# A nanobody interface on a Fibrobacterota acyl carrier protein

The target is an acyl carrier protein from Fibrobacterota, or possibly one domain of it. Its site is mostly helical, with exposed hydrophobic side chains bordered by acidic ones.

Target sequence: MDLPSDEQLLERVQNVAIEILKVKREEVTSGAKFIDDLGADSLDKVTLLMALEDEFKESISDEEAKELTTVGSTVDFIKRKIGGIKQ

Starting nanobody (VHH): QVQLQESGGGLVQAGGSLRLSCAASGNISSFDFMGWYRQAPGKEREFVAGIYGDRTFYADSVKGRFTISRDNAKNTVYLQMNSLKPEDTAVYYCAARLKDERGNYWGQGTQVTVSS

Modelled complex:
Amino acid sequence: MDLPSDEQLLERVQNVAIEILKVKREEVTSGAKFIDDLGADSLDKVTLLMALEDEFKESISDEEAKELTTVGSTVDFIKRKIGGIKQ
Amino acid sequence: QVQLQESGGGLVQAGGSLRLSCAASGNISSFDFMGWYRQAPGKEREFVAGIYGDRTFYADSVKGRFTISRDNAKNTVYLQMNSLKPEDTAVYYCAARLKDERGNYWGQGTQVTVSS
């Protein structure tokens, strides 16, 4: 069973954010907020969620989506989802 | 310069059906996302259904009842709404975003009212 490393998860989330939000990699830090720092509006946010579901082959419920406010919180969520660990 | 025009809203009884249409002025293939949001009185606008690439996505509250589709030849996205509930009462907005540059577009909205 090949689980991605934290670094690989971060890179994949960053790549999705760069593609969807049209931002530079150096802007997509772990603490970067999608709305306040990266300029996402509500349509961008939904599109980002769809791209993340496609990238990781995981479904994201409406309730779960509320915690995905930063790059880092998104990585943490994906890590829990893929690893099957609830925190 | 993209314009989105919704149609198909109206008044319907609970349990009924409506089909919304959203016609785009321009090539629909230039969008990576097309979809629907809704806003009920006193509430925030919320996602309903969308098409991203070749995949469809639905809010949890509408899964199994609503179906989104598109017709590229007509530059049109449809929302088939079945088993409507009073809670579905809202203004429904078509939304689209450009694939290769920043550009998000919204329609003017169409009212859907579901009576009990």

Numbering is sequential along each chain and follows no antibody scheme. All structures are modelled, and every outcome comes from comparing computed interfaces, with nothing measured. Each step changes the parent, meaning the leading design at that point.

## The CDRs along the target's helices

Step 1 is R97→G in CDR3. The arginine forms a salt bridge with target D44, hydrogen-bonds to the I20 backbone and lies against I20, L43 and T47. Of the two designs, the parent is the better predicted binder. The variant has no reliable pose, probably because glycine supplies neither charge nor packing surface.

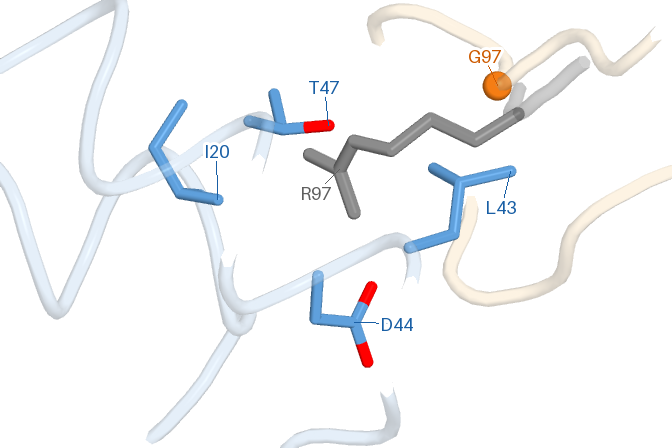
R97→G with target I20, L43, D44 and T47, showing the old side chain in gray, the new in orange and target residues in blue. These views use one predicted model apiece and draw its polar contacts as dashes; the text goes by what most predictions agree on, which may be fewer bonds.

Step 2, Y52→S, replaces a CDR2 ring that rests on target I20, T47, M50 and A51. The variant is predicted to bind more loosely. Its placement is uncertain, and serine is presumably too small to cover this patch.

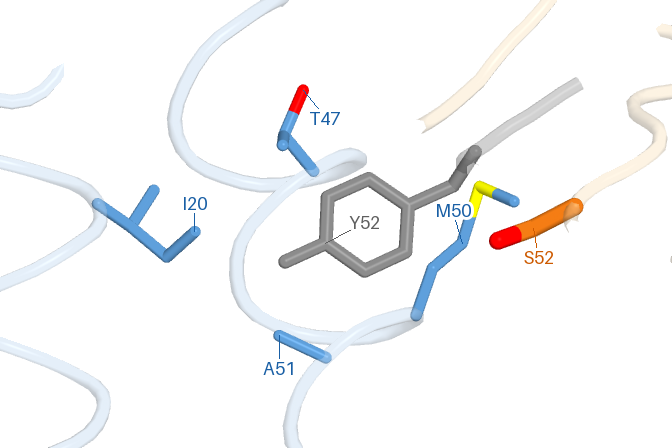
Y52→S with target I20, T47, M50 and A51.

Step 3 is F33→Q in CDR1, where phenylalanine touches target L43 and M50. Incorporating it is expected to reduce affinity sharply. No dependable pose emerges; glutamine may give up hydrophobic contact without gaining a strong polar interaction in return.

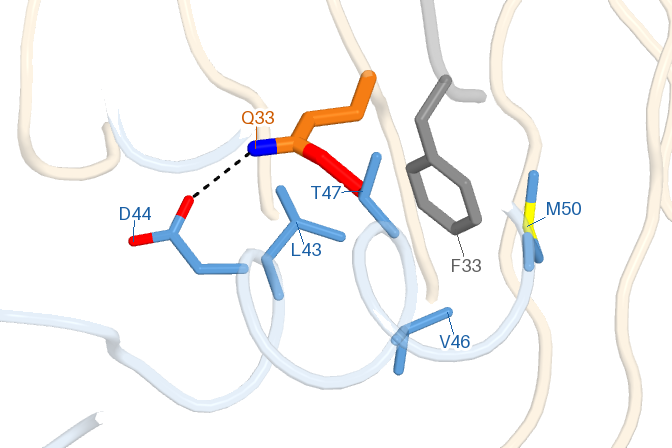
F33→Q with target L43, D44, V46, T47 and M50.

Step 4, A59→G, removes a CDR2 methyl group from a residue that only grazes target D62. Relative to the parent, the modelled association is about the same. Glycine grazes D62 too, suggesting that the methyl contributes little. The parent is kept.

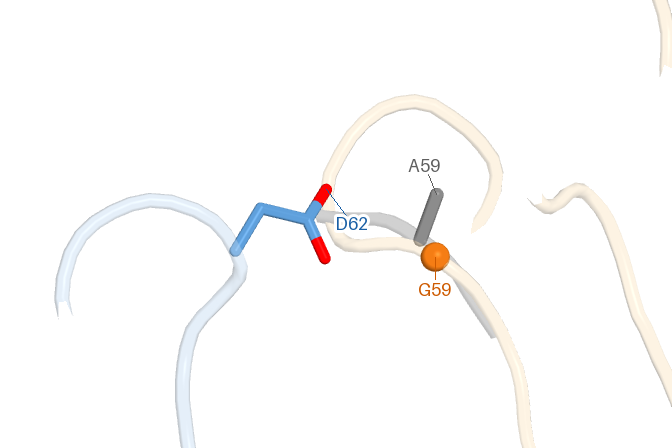
A59→G with target D62.

Step 5, Y52→M, again replaces the ring over target I20, T47, M50 and A51. Predicted engagement with the target fades, and the pose is unresolved. Taken with the serine result, this suggests that the patch prefers a broad, rigid side chain to a small or flexible one.

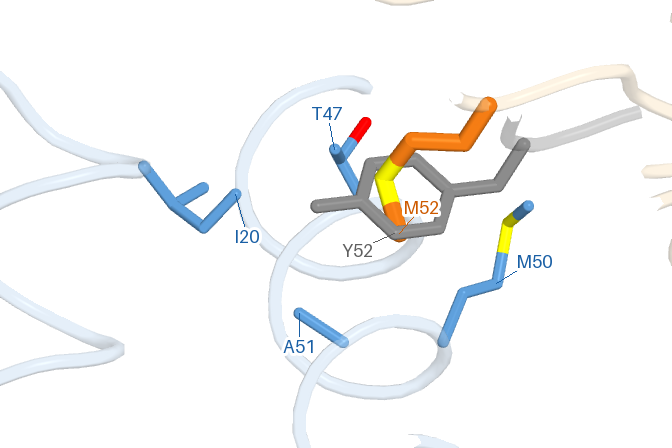
Y52→M with target I20, T47, M50 and A51.

Step 6 is G50→N, at a CDR2 glycine in faint contact with target M50. The variant is computed to be strongly affinity-lowering. It cannot be placed with confidence, perhaps because there is no room for a side chain here.

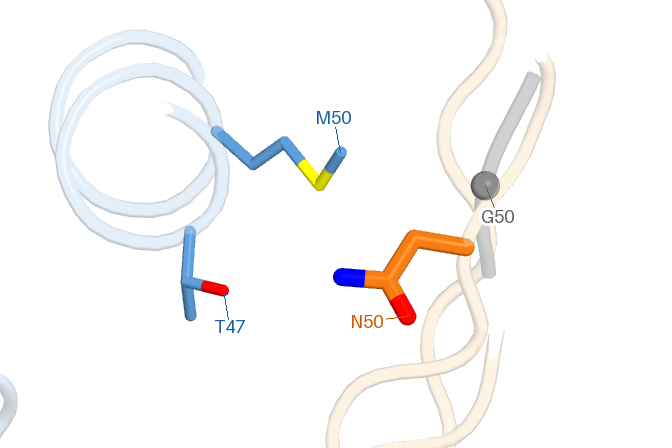
G50→N with target T47 and M50.

## The CDR3 edge

Step 7, N104→A, replaces an asparagine that hydrogen-bonds to target D41 and D44 and touches L43. Neither parent nor variant is clearly the better predicted binder. Alanine keeps the L43 contact but loses both hydrogen bonds, while binder R102 settles against target L21. Those bonds appear dispensable, possibly because water can replace them. N104 stays.

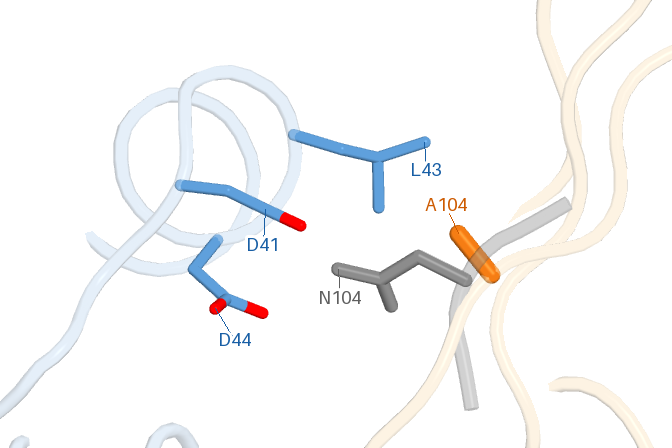
N104→A with target D41, L43 and D44.

Step 8 is Y105→F, at a residue with no persistent target contact. The variant is predicted to bind much like the parent. Phenylalanine just brushes target L43, and binder Y52 loses contact with target I20. The hydroxyl seems unimportant, and the change is not adopted.

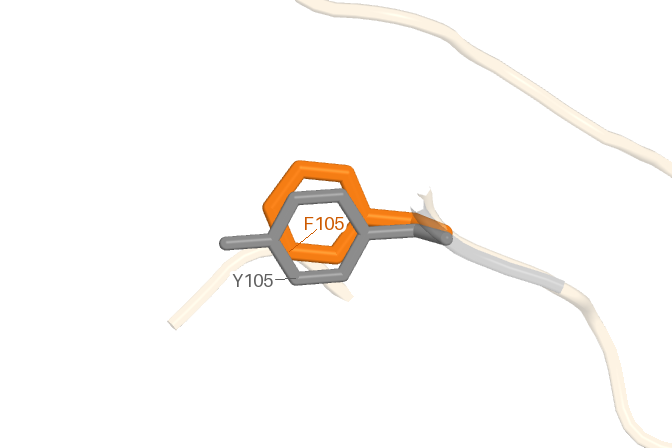
Y105→F, with no target residue close enough to be drawn.

## The central helix and its acidic flanks

Step 9, F33→R, replaces the ring against target L43 and M50. Incorporating it is predicted to boost affinity, and the variant becomes the parent. Arginine forms a salt bridge with target D44, hydrogen-bonds to the I20 backbone and lies along I20, L43 and T47.

The pose shifts as well: binder Y37 now hydrogen-bonds to the target's L43 backbone, and binder F47 moves from target M50 to S42 and L43. Arginine probably suits this spot because its long stem provides packing while its tip offers the charge that glutamine lacks.

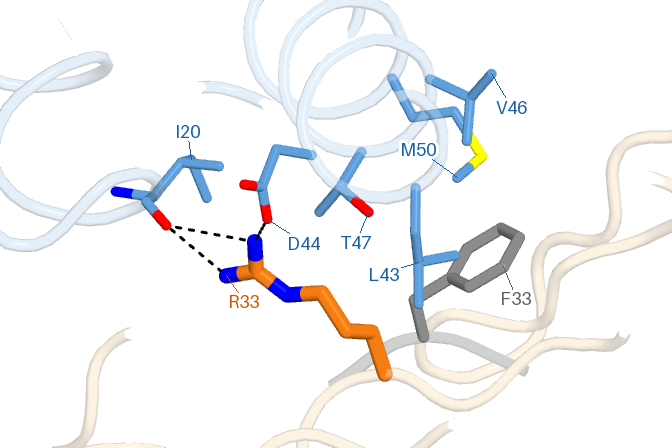
F33→R with target I20, L43, D44, V46, T47 and M50.

Step 10 is F57→R in CDR2, where the ring now rests on target V46. Relative to the parent, the modelled association is much stronger, and the change is carried forward. The arginine runs across target L49 and M50, forms salt bridges with E53 and D62, and hydrogen-bonds to the I60 backbone.

Binder Y37 also gains a hydrogen bond to target S42, while binder R55 gives up a salt bridge with target E53. The likely advantage is that one side chain now serves both the hydrophobic surface and the two carboxylates beyond it.

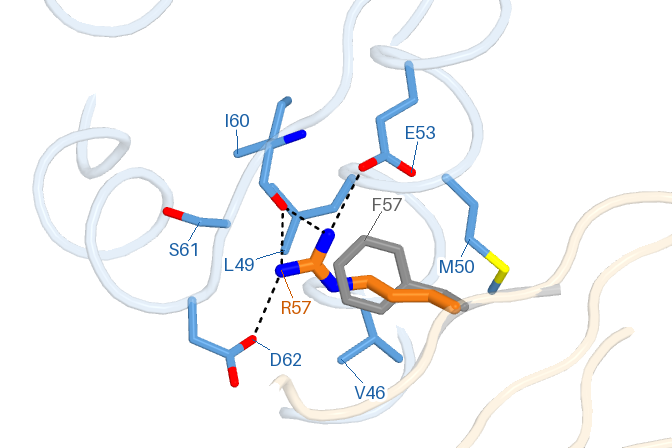
F57→R with target V46, L49, M50, E53, I60, S61 and D62, the old binder laid onto the new pose.

Step 11, G35→A/A96→V, enlarges a CDR1 residue and a CDR3 residue, both in marginal contact with target L43. Predicted engagement intensifies, and the double variant becomes the parent. Binder A35 still only skims L43, and V96 has no lasting target contact, so the contacts do not explain the gain. Better packing within the nanobody is one possibility, but neither change can be credited alone.

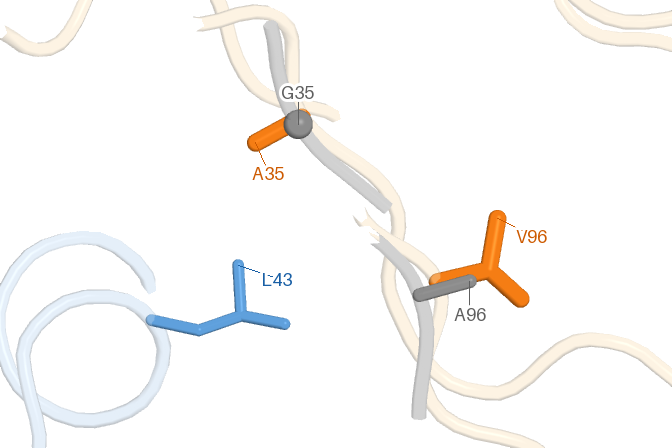
G35→A/A96→V with target L43.

Step 12, R57→Y, replaces the arginine that bridges target E53 and D62, bonds to the I60 backbone and covers L49 and M50. The variant is computed to be strongly affinity-lowering. Tyrosine touches M50 and E53 and hydrogen-bonds to I60 and D62, but both salt bridges go, and binder Y37 loses its bond to the target's L43 backbone. Neutral hydrogen bonds appear to be a poor substitute for charge here.

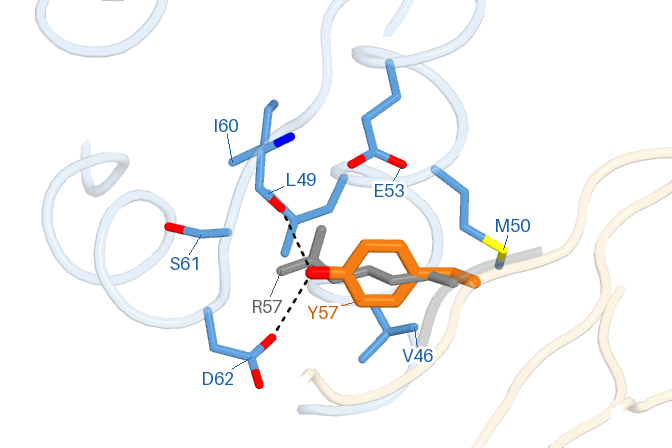
R57→Y with target V46, L49, M50, E53, I60, S61 and D62.

## The rim of the interface

Step 13, R102→D, reverses the charge of a CDR3 residue that now scarcely reaches target L21. Neither design stands out as the better predicted binder. Aspartate makes no consistent contact, so charge probably matters little this far from the site. R102 is retained.

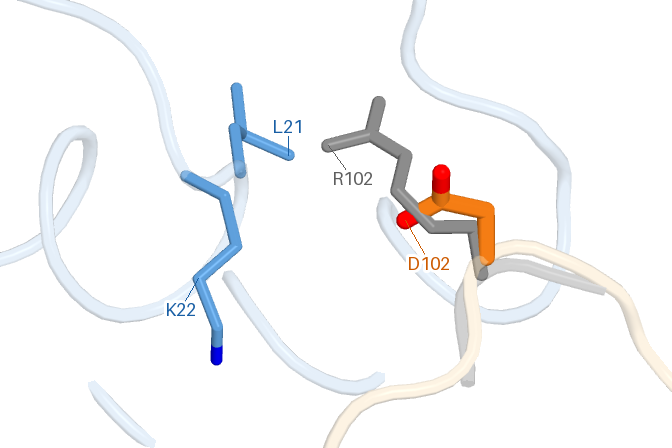
R102→D with target L21 and K22.

Step 14 is T56→S, at a CDR2 residue lightly touching target M50 and E53. The variant is expected to bind about as tightly as the parent. Serine keeps only the glancing M50 contact, suggesting that threonine adds little to the interface. The parent is unchanged.

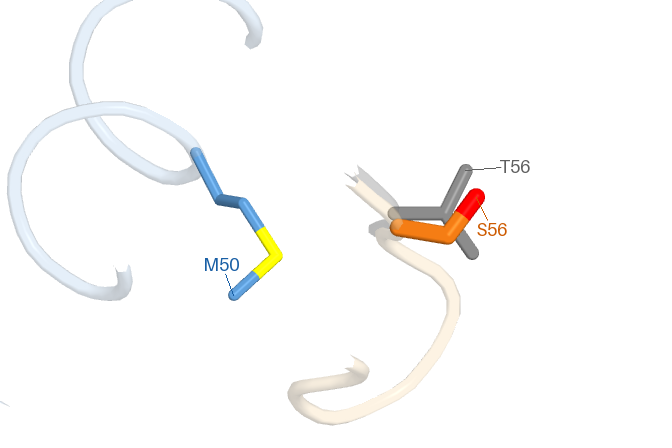
T56→S with target M50.

## Binder positions 57 and 33

Step 15, R57→F, restores the starting residue in place of the arginine paired with target E53 and D62. Incorporating it is predicted to reduce affinity. The ring lies on target V46, T47 and M50 with no salt bridges or hydrogen bonds, again pointing to the value of the charged tip. The contacts do not explain why it costs less than tyrosine.

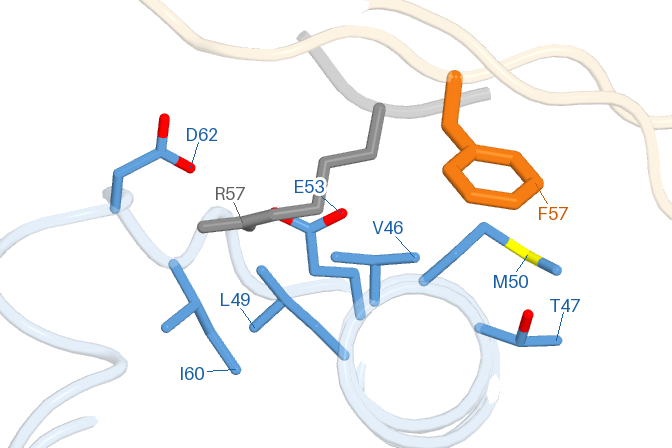
R57→F with target V46, T47, L49, M50, E53, I60 and D62.

Step 16, R57→I, puts a branched aliphatic residue in place of the same arginine, which spans target L49 and M50 to reach the acids. Relative to the parent, the modelled association is much weaker. Isoleucine keeps the L49 and M50 contacts but none of the polar ones, and binder Y52 loses a hydrogen bond to target E19. Packing alone seems insufficient.

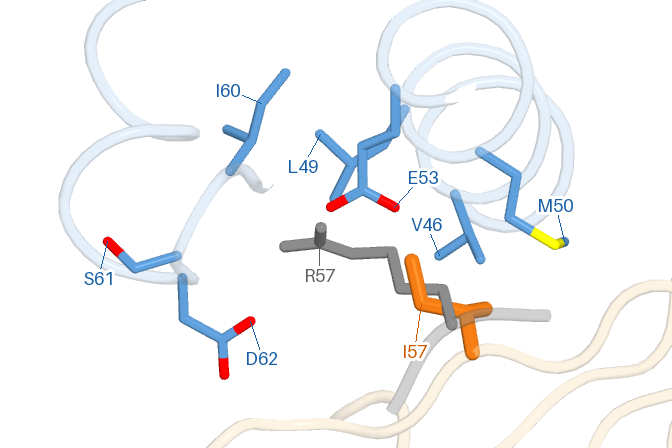
R57→I with target V46, L49, M50, E53, I60, S61 and D62.

Step 17 is R33→T. The arginine pairs with target D44, bonds to the I20 backbone and touches L43 and T47. Predicted engagement fades, so R33 stays. Threonine still touches L43 and T47 and hydrogen-bonds to T47, while binder R97 takes over the I20 bond. However, the salt bridge from position 33 is lost, as are hydrogen bonds from binder Y52 to target E19 and binder D60 to target D62. Threonine probably lacks the reach and charge needed here.

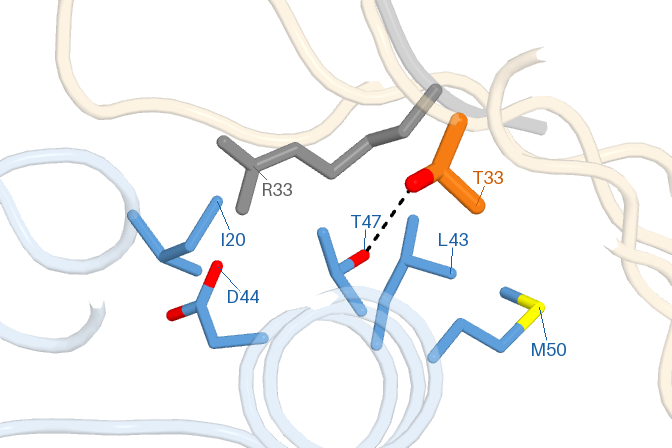
R33→T with target I20, L43, D44, T47 and M50.

## The resulting interface

The best design overall carries F33→R/G35→A/F57→R/A96→V. It has a confidently modelled interface and is predicted to bind far better than the starting nanobody.

Final sequence: QVQLQESGGGLVQAGGSLRLSCAASGNISSFDRMAWYRQAPGKEREFVAGIYGDRTRYADSVKGRFTISRDNAKNTVYLQMNSLKPEDTAVYYCAVRLKDERGNYWGQGTQVTVSS

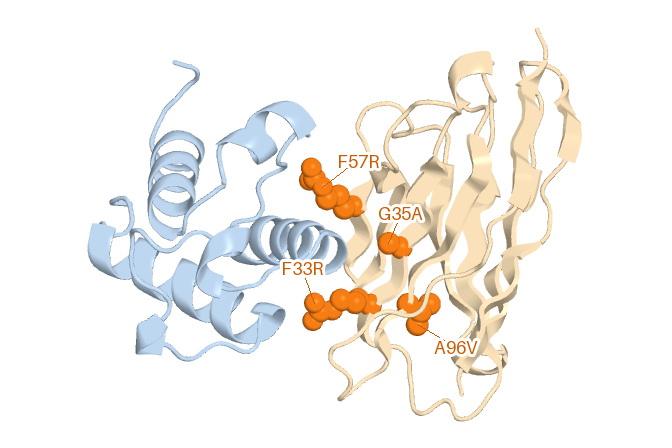
The whole final complex, with the target in pale blue, the binder in pale orange and side chains that differ from the start as orange spheres.

The predictions favor a binder that covers the target's hydrophobic strip (I20, L43, V46, L49 and M50) while placing arginines at its acidic borders. Binder R33 pairs with target D44, and R57 with E53 and D62. Binder R97 pairs with target D41 and D44, and R55 with D54, although R55 is never varied.

Between these charges, the models favor an aromatic ring at binder position 52, glycine at 50, and A35 together with V96. Framework residues Y37, F47 and D60 add contacts whose individual value is untested. Binder positions 56, 59, 102, 104 and 105 tolerate the changes tried.

The predictions argue against neutral residues at 33 and 57, serine or methionine at 52, asparagine at 50 and glycine at 97. Positive charge appears most useful where the side chain can lie across the target's surface and end at a carboxylate.